# Side-chain replacements in a minibinder against a Telluria peptide

The starting design was a 94-residue helical minibinder, and its target was a putative modified peptide from the Telluria group.

Target sequence: MTTQPTDSLDTLLDYLASDEAFRERMLGDPVGALGSIGITLDPAQVPAVRSLPSKESIAADRDAIKQKLGGTVGMLPFFLSGKL

Starting binder sequence: SRREERNFRELKRLFRRLTDEPSSAEEEREFLRFARRNLSESQAKRLARRIIREMRRDLAREIEREGPEERRRLRVQFEMHAGYLEWLVERARQ

Backbone model:
């Protein structure tokens, strides 16, 4: 298993683009939130400061974000750091 | 200096391998190991900014040949790559 399944990334991005409760959970407990949709995040890689792009930005840029999250191993922890 | 230019080329090579898909945790560790062994914090930041300037210049040329949808994709990709590089350089301090 070398990449995340595309269904899981679609589920993630759907939630992040629309579901405020899921977004809040991602900020407070990213390992738990990701685990609930089948994505494993190493707790050691959770950034200390977390932020998410806006719902609108995720919707507008969905395909590009999905491609990079699925293809570059460290992109998910970086994505959660809010530096995007 | 010649040493700084060699370090720049190697840091850039290692980063390109990370952003070429698919990449692995071992490639990320290799980047971090190189930065930790060969660069001070200020050197790593300076070289990362130089890599980002090159990527921005390359982006400017690439989008000239593309339609609006591909231009958007390339811009988002650049932003994600540039942010990831800066994040990796910060992680190398640890």
């Amino acid at each position: 298993m070398t990449t995340q399944p595309t269904d899981s990334l679609d589920t993630l991005l759907d939630y992040l683009a629309s579901d405020e409760a899921f977004r809040e959970r991602m900020l407070g407990d990213p390992v738990g939130a990701l685990g609930s949709i089948g994505i494993t995040l190493d707790p050691a890689q959770v950034p200390a400061v977390r932020s998410l792009p806006s719902k609108e930005s995720i919707a507008a840029d969905r395909d590009a974000i999905k491609q990079k999250l699925g293809g570059t191993v460290g992109m998910l922890p970086f994505f959660l750091s809010g530096k995007l | 200096s010649r040493r700084e230019e060699r370090n720049f080329r190697e840091l850039k090579r290692l980063f390109r391998r990370l952003t070429d898909e698919p990449s692995s945790a071992e490639e990320e560790r290799e980047f971090l190991r190189f930065a930790r062994r060969n660069l001070s914090e200020s050197q790593a930041k300076r070289l990362a900014r130089r890599i980002i300037r090159e990527m921005r210049r390359d982006l400017a040329r690439e989008i000239e040949r593309e339609g609006p949808e591909e231009r958007r994709r390339l811009r988002v990709q650049f932003e994600m790559h540039a942010g990831y590089l800066e994040w990796l350089v910060e992680r190398a301090r640890q």

Helix 4 of the binder supplied most of the interface. Its R72 formed a salt bridge with target D61, while R73 and V76 lay against target A64. Further along, binder H81 hydrogen-bonded to target K68, and binder M80, Y84 and W87 covered a largely nonpolar surface that included target I65, M75, P77 and F78. Binder T19 in helix 1 and S23 in the following loop added hydrogen bonds involving the backbone.

All structures and changes in binding described here were computed by a model, not measured.

## Trial 1: V76M

Replacing V76 in helix 4 with methionine made the design far less likely to bind, by the model. Valine had rested against target D61 and A64, whereas the variant could not be placed reliably. The longer side chain may not have fitted so close to the target helix.

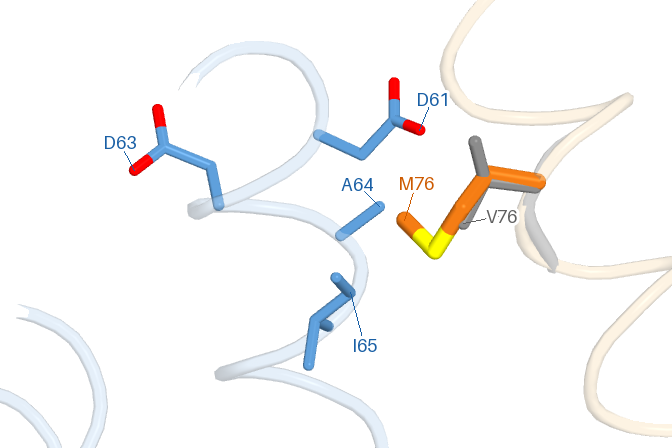
V76M laid onto the earlier pose, with the old side chain gray, the new one orange and target D61, D63, A64 and I65 blue. Dashes in these pictures mark polar contacts in a single prediction; the text counts only contacts that most of the models share.

## Trial 2: S23D

With S23D in the binder's loop, the modelled interface deteriorated sharply. Serine had hydrogen-bonded to the backbone of target G71 and V73, and no dependable binding arrangement emerged with aspartate. A negative charge may be poorly suited to a site beside backbone carbonyls.

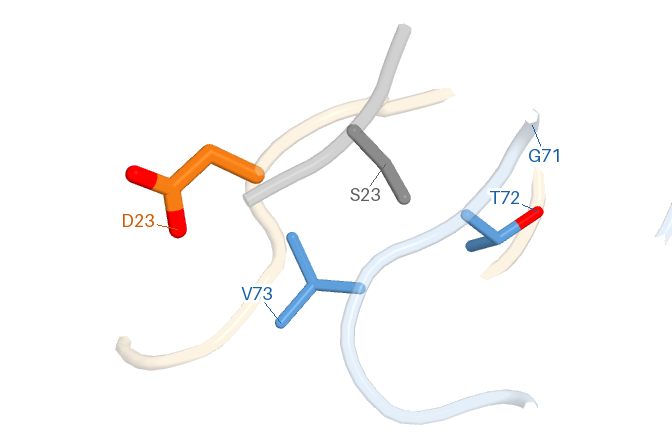
S23D beside target G71, T72 and V73.

## Trial 3: S24L

The neighbouring replacement, S24L, left the design much less likely to bind in the model. Serine had only grazed target V73, yet the variant's position on the target became uncertain. So slight a contact does not explain the loss, and the starting design remained the best so far.

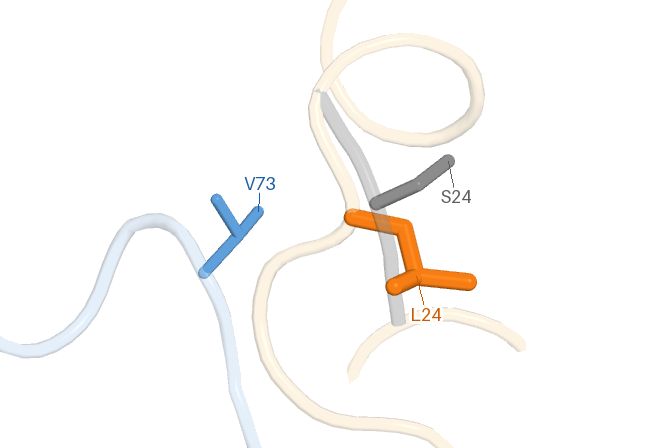
S24L overlaid on the earlier pose, with target V73.

## Trial 4: Q77V

The modelled interface improved with Q77V in helix 4. Glutamine had made only glancing contact with target K68, while valine packed against it. Lysine carries a hydrocarbon stem beneath its charged tip, which plausibly suited a compact nonpolar neighbour. Q77V was carried forward.

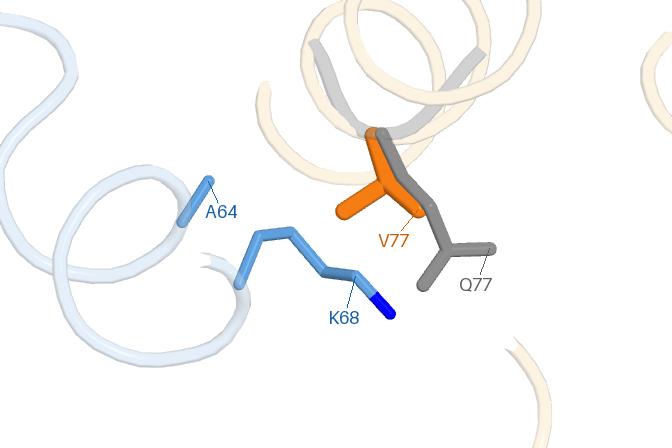
Q77V with target A64 and K68.

## Trial 5: Q43E

Q43E, in helix 3, left predicted binding about level with the best design so far. Neither residue held a lasting contact with the target. Elsewhere, binder E21 gained a salt bridge to target K68 and packing against G71, without evident benefit. The replacement was not kept.

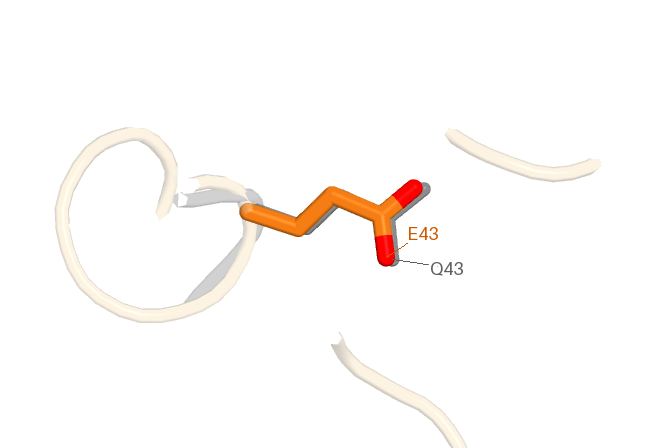
Q43E, with no target residue near enough to draw.

## Trial 6: T19V

By the model, T19V in helix 1 made the design more likely to bind. Both residues made the same backbone hydrogen bond to target K68, so the contacts do not account for the gain. T19V joined Q77V in the best design so far.

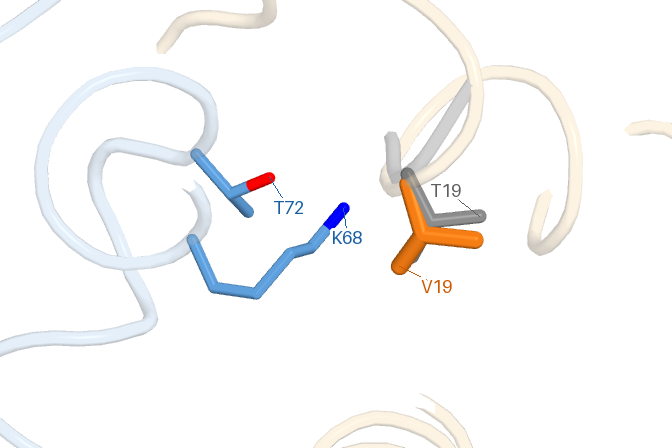
T19V near target K68 and T72.

## Trial 7: S23L

The loop replacement S23L caused a large deterioration of the modelled interface. Leucine kept the backbone bond to target G71 and packed against T72, but the bond to V73 disappeared, as did the one from binder L18 to target T72. New helix 4 contacts with target A64 and Q67 did not compensate. Together with S23D, this suggests that the loop needed a small, uncharged residue here.

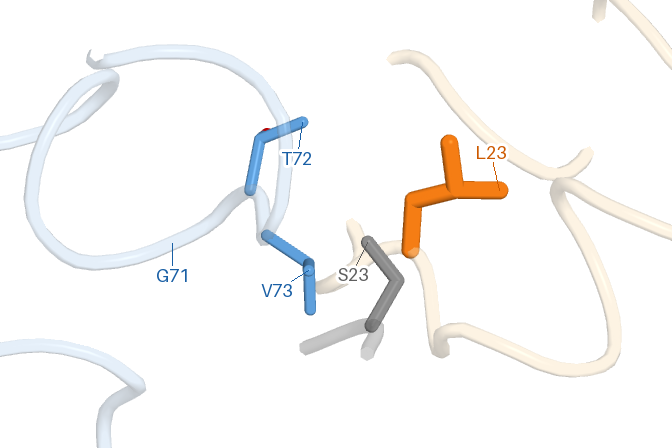
S23L alongside target G71, T72 and V73.

## Trial 8: Y84W

After Y84W in helix 4, the design was less likely to bind, by the model. Tryptophan touched the same target residues as tyrosine (T72, G74, M75 and F78), but binder L18 lost its backbone bond to target T72. The larger ring may have disturbed the fit nearby, and tyrosine stayed.

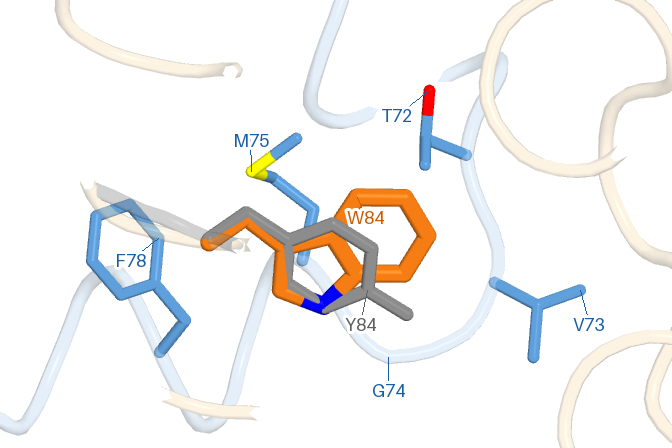
Y84W among target T72, V73, G74, M75 and F78.

## Trial 9: R73Y

R73Y in helix 4 improved the modelled interface. In the best design so far, arginine had merely brushed target A64 and Q67. Tyrosine lay against target D63 and A64 and hydrogen-bonded to Q67, while binder V77 renewed its packing on target K68. A flat ring with a polar tip probably suited this partly polar surface. The replacement was kept.

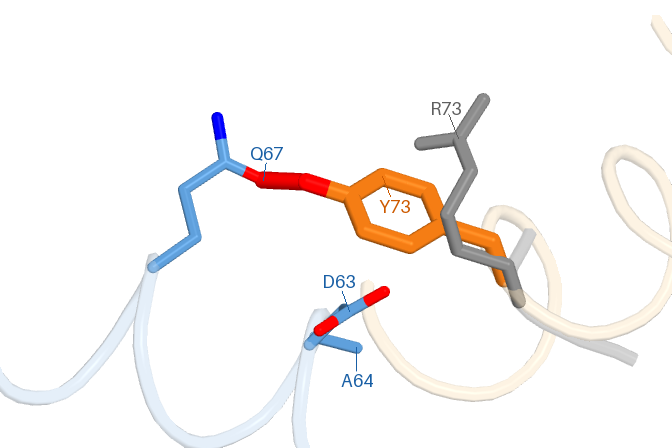
R73Y with target D63, A64 and Q67.

## Trial 10: M80G

Binding became far less likely in the model with M80G in helix 4. Methionine had nestled among target I65, K68, M75 and L84, and the glycine variant had no trustworthy placement. Glycine presumably left that site empty and may also have loosened the helix.

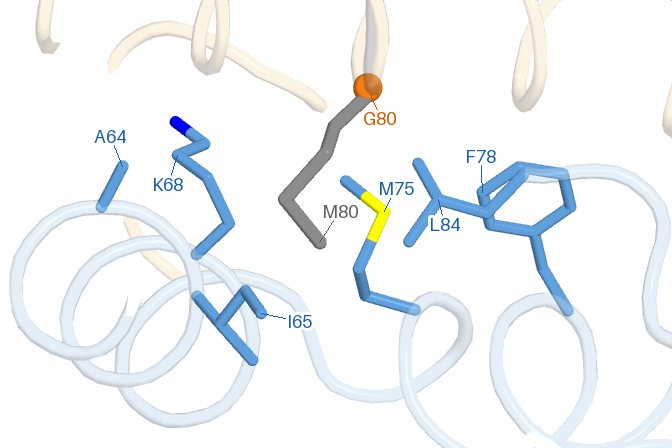
M80G superimposed on the earlier pose, with target A64, I65, K68, M75, F78 and L84.

## Trial 11: M80E

With M80E at the same position, the modelled interface deteriorated severely. Again the model could not settle on a bound arrangement. Glutamate approaches methionine in length, but its charge is costly to bury, so the site appeared to need nonpolar character as well as bulk. Binder M80 was retained.

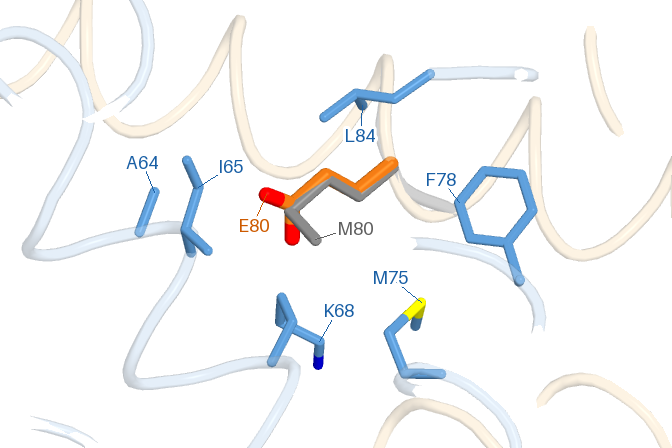
M80E laid onto the earlier pose, with target A64, I65, K68, M75, F78 and L84.

## Trial 12: V77Y

V77Y made the design less likely to bind, by the model. Valine had packed against target K68, and tyrosine reached A64 and Q67 as well, but binder Y73 lost its hydrogen bond to target Q67. The two rings, a helical turn apart, may have competed for space. Valine stayed despite touching less of the target.

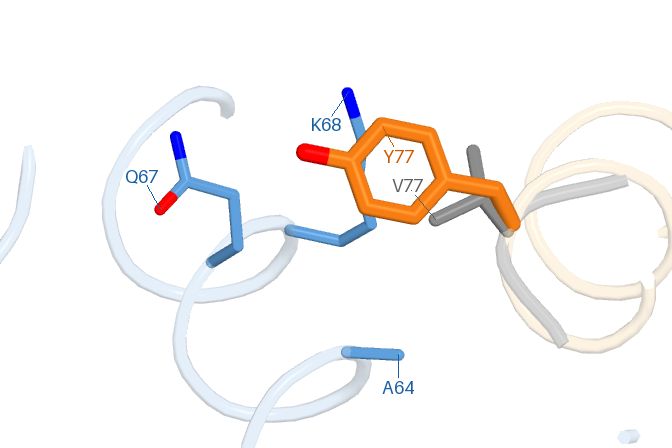
V77Y next to target A64, Q67 and K68.

## Trial 13: L18F

In helix 1, L18F led to a steep deterioration of the modelled interface. Leucine's backbone had bonded to target T72, whereas phenylalanine made no consistent contact. The binder shifted, and its V77 came away from target K68. The ring was perhaps too bulky for the original arrangement, and it was not adopted.

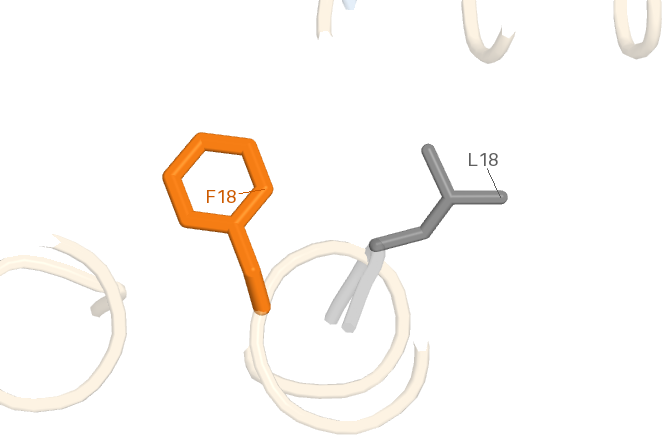
L18F, with no target residue close enough to show.

## Trial 14: H81D

The model found binding more likely with H81D in helix 4. Histidine had packed against target K68 and hydrogen-bonded to it. Aspartate formed a salt bridge with that lysine instead, and binder V77 gained contact with target A64. Pairing opposite charges is the likeliest reason for the gain. H81D was carried forward with T19V/R73Y/Q77V.

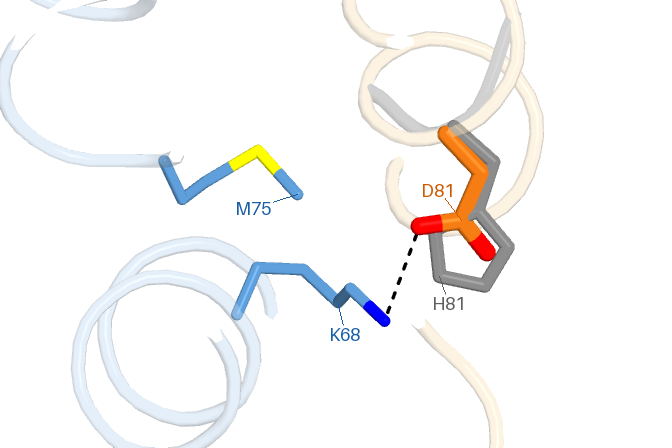
H81D with target K68 and M75.

## Trial 15: E21L

The modelled interface was essentially unchanged by E21L in the binder's loop. Glutamate and leucine both just skimmed target G71, so a nonpolar side chain probably had little surface to bury. Glutamate was retained.

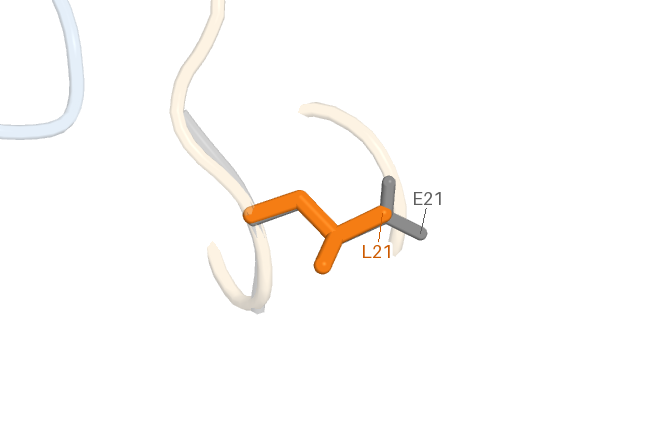
E21L, with no target residue within drawing distance.

## Trial 16: L18A

With L18A, the design was about as likely to bind as before, by the model. Alanine scarcely reached target T72, and binder V19 switched its backbone bond from target K68 to T72. Binder S23 also lost its bond to target G71. Position 18 thus seemed to tolerate shrinking better than enlargement, though leucine stayed.

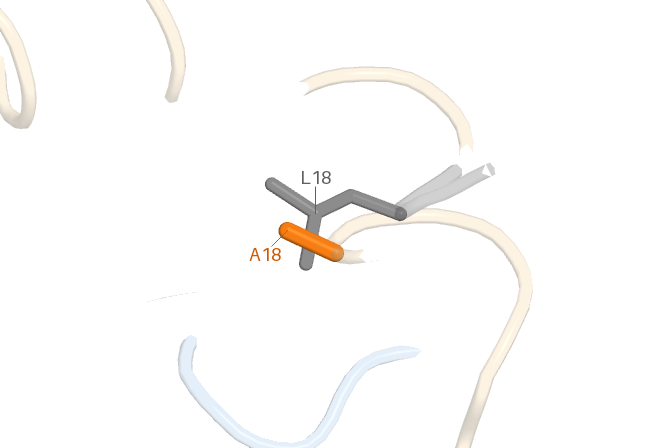
L18A, with no target residue near enough to include.

## Trial 17: Y84F

Y84F made no appreciable difference to the modelled interface. Phenylalanine covered target T72, G74, M75 and F78 just as tyrosine had. Alongside Y84W, this suggests that ring size mattered more than the hydroxyl group. The replacement was not kept.

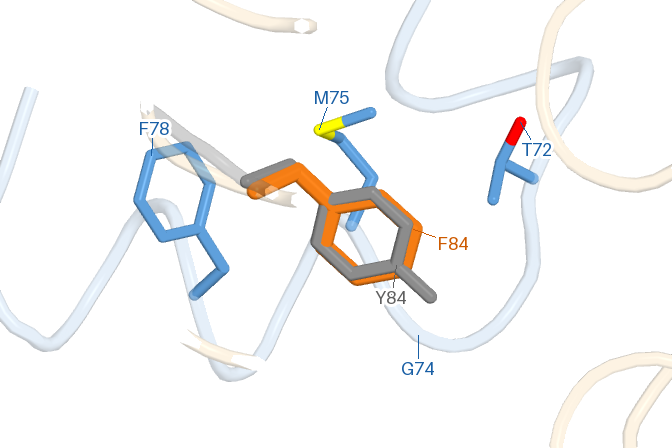
Y84F against target T72, G74, M75 and F78.

## The design with T19V/R73Y/Q77V/H81D

The best design overall carried T19V/R73Y/Q77V/H81D. By the model, it was far more likely to bind than the starting design, and its interface was predicted with confidence.

Final binder sequence: SRREERNFRELKRLFRRLVDEPSSAEEEREFLRFARRNLSESQAKRLARRIIREMRRDLAREIEREGPEERRYLRVVFEMDAGYLEWLVERARQ

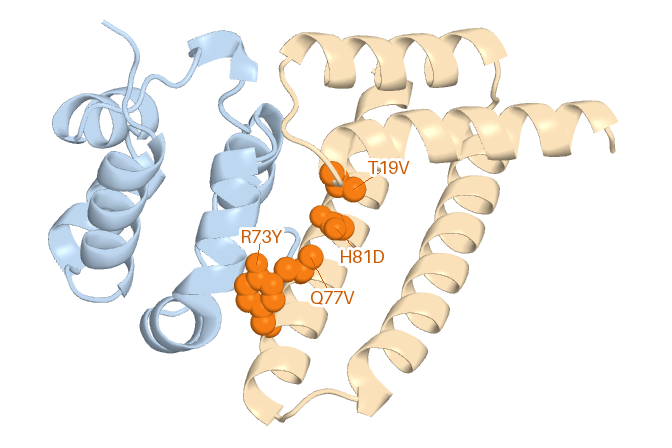
The whole final complex, with the target pale blue, the binder pale orange and side chains that differ from the start as orange spheres.

## What the predictions favor for this target

The predictions favor a binder helix with a nonpolar centre: methionine at position 80 against target I65, K68 and M75, and tyrosine or phenylalanine at 84 over target T72, G74, M75 and F78. At either end, binder R72 paired with target D61 and binder W87 covered target P77 and F78, although neither was varied.

Around target A64 and K68, the model preferred compact valines at binder positions 76 and 77, tyrosine at 73, and aspartate at 81 to meet the lysine's charge. Binder positions 18, 19 and 23 added backbone hydrogen bonds, with valine favored over threonine at 19 and serine preferred at 23.

The predictions argue against emptying or charging binder position 80, placing aspartate at 23, or adding bulk at 18, 23, 24, 76, 77 or 84. A larger side chain that reached more of the target could still weaken the modelled interface, possibly by costing its neighbours their hydrogen bonds.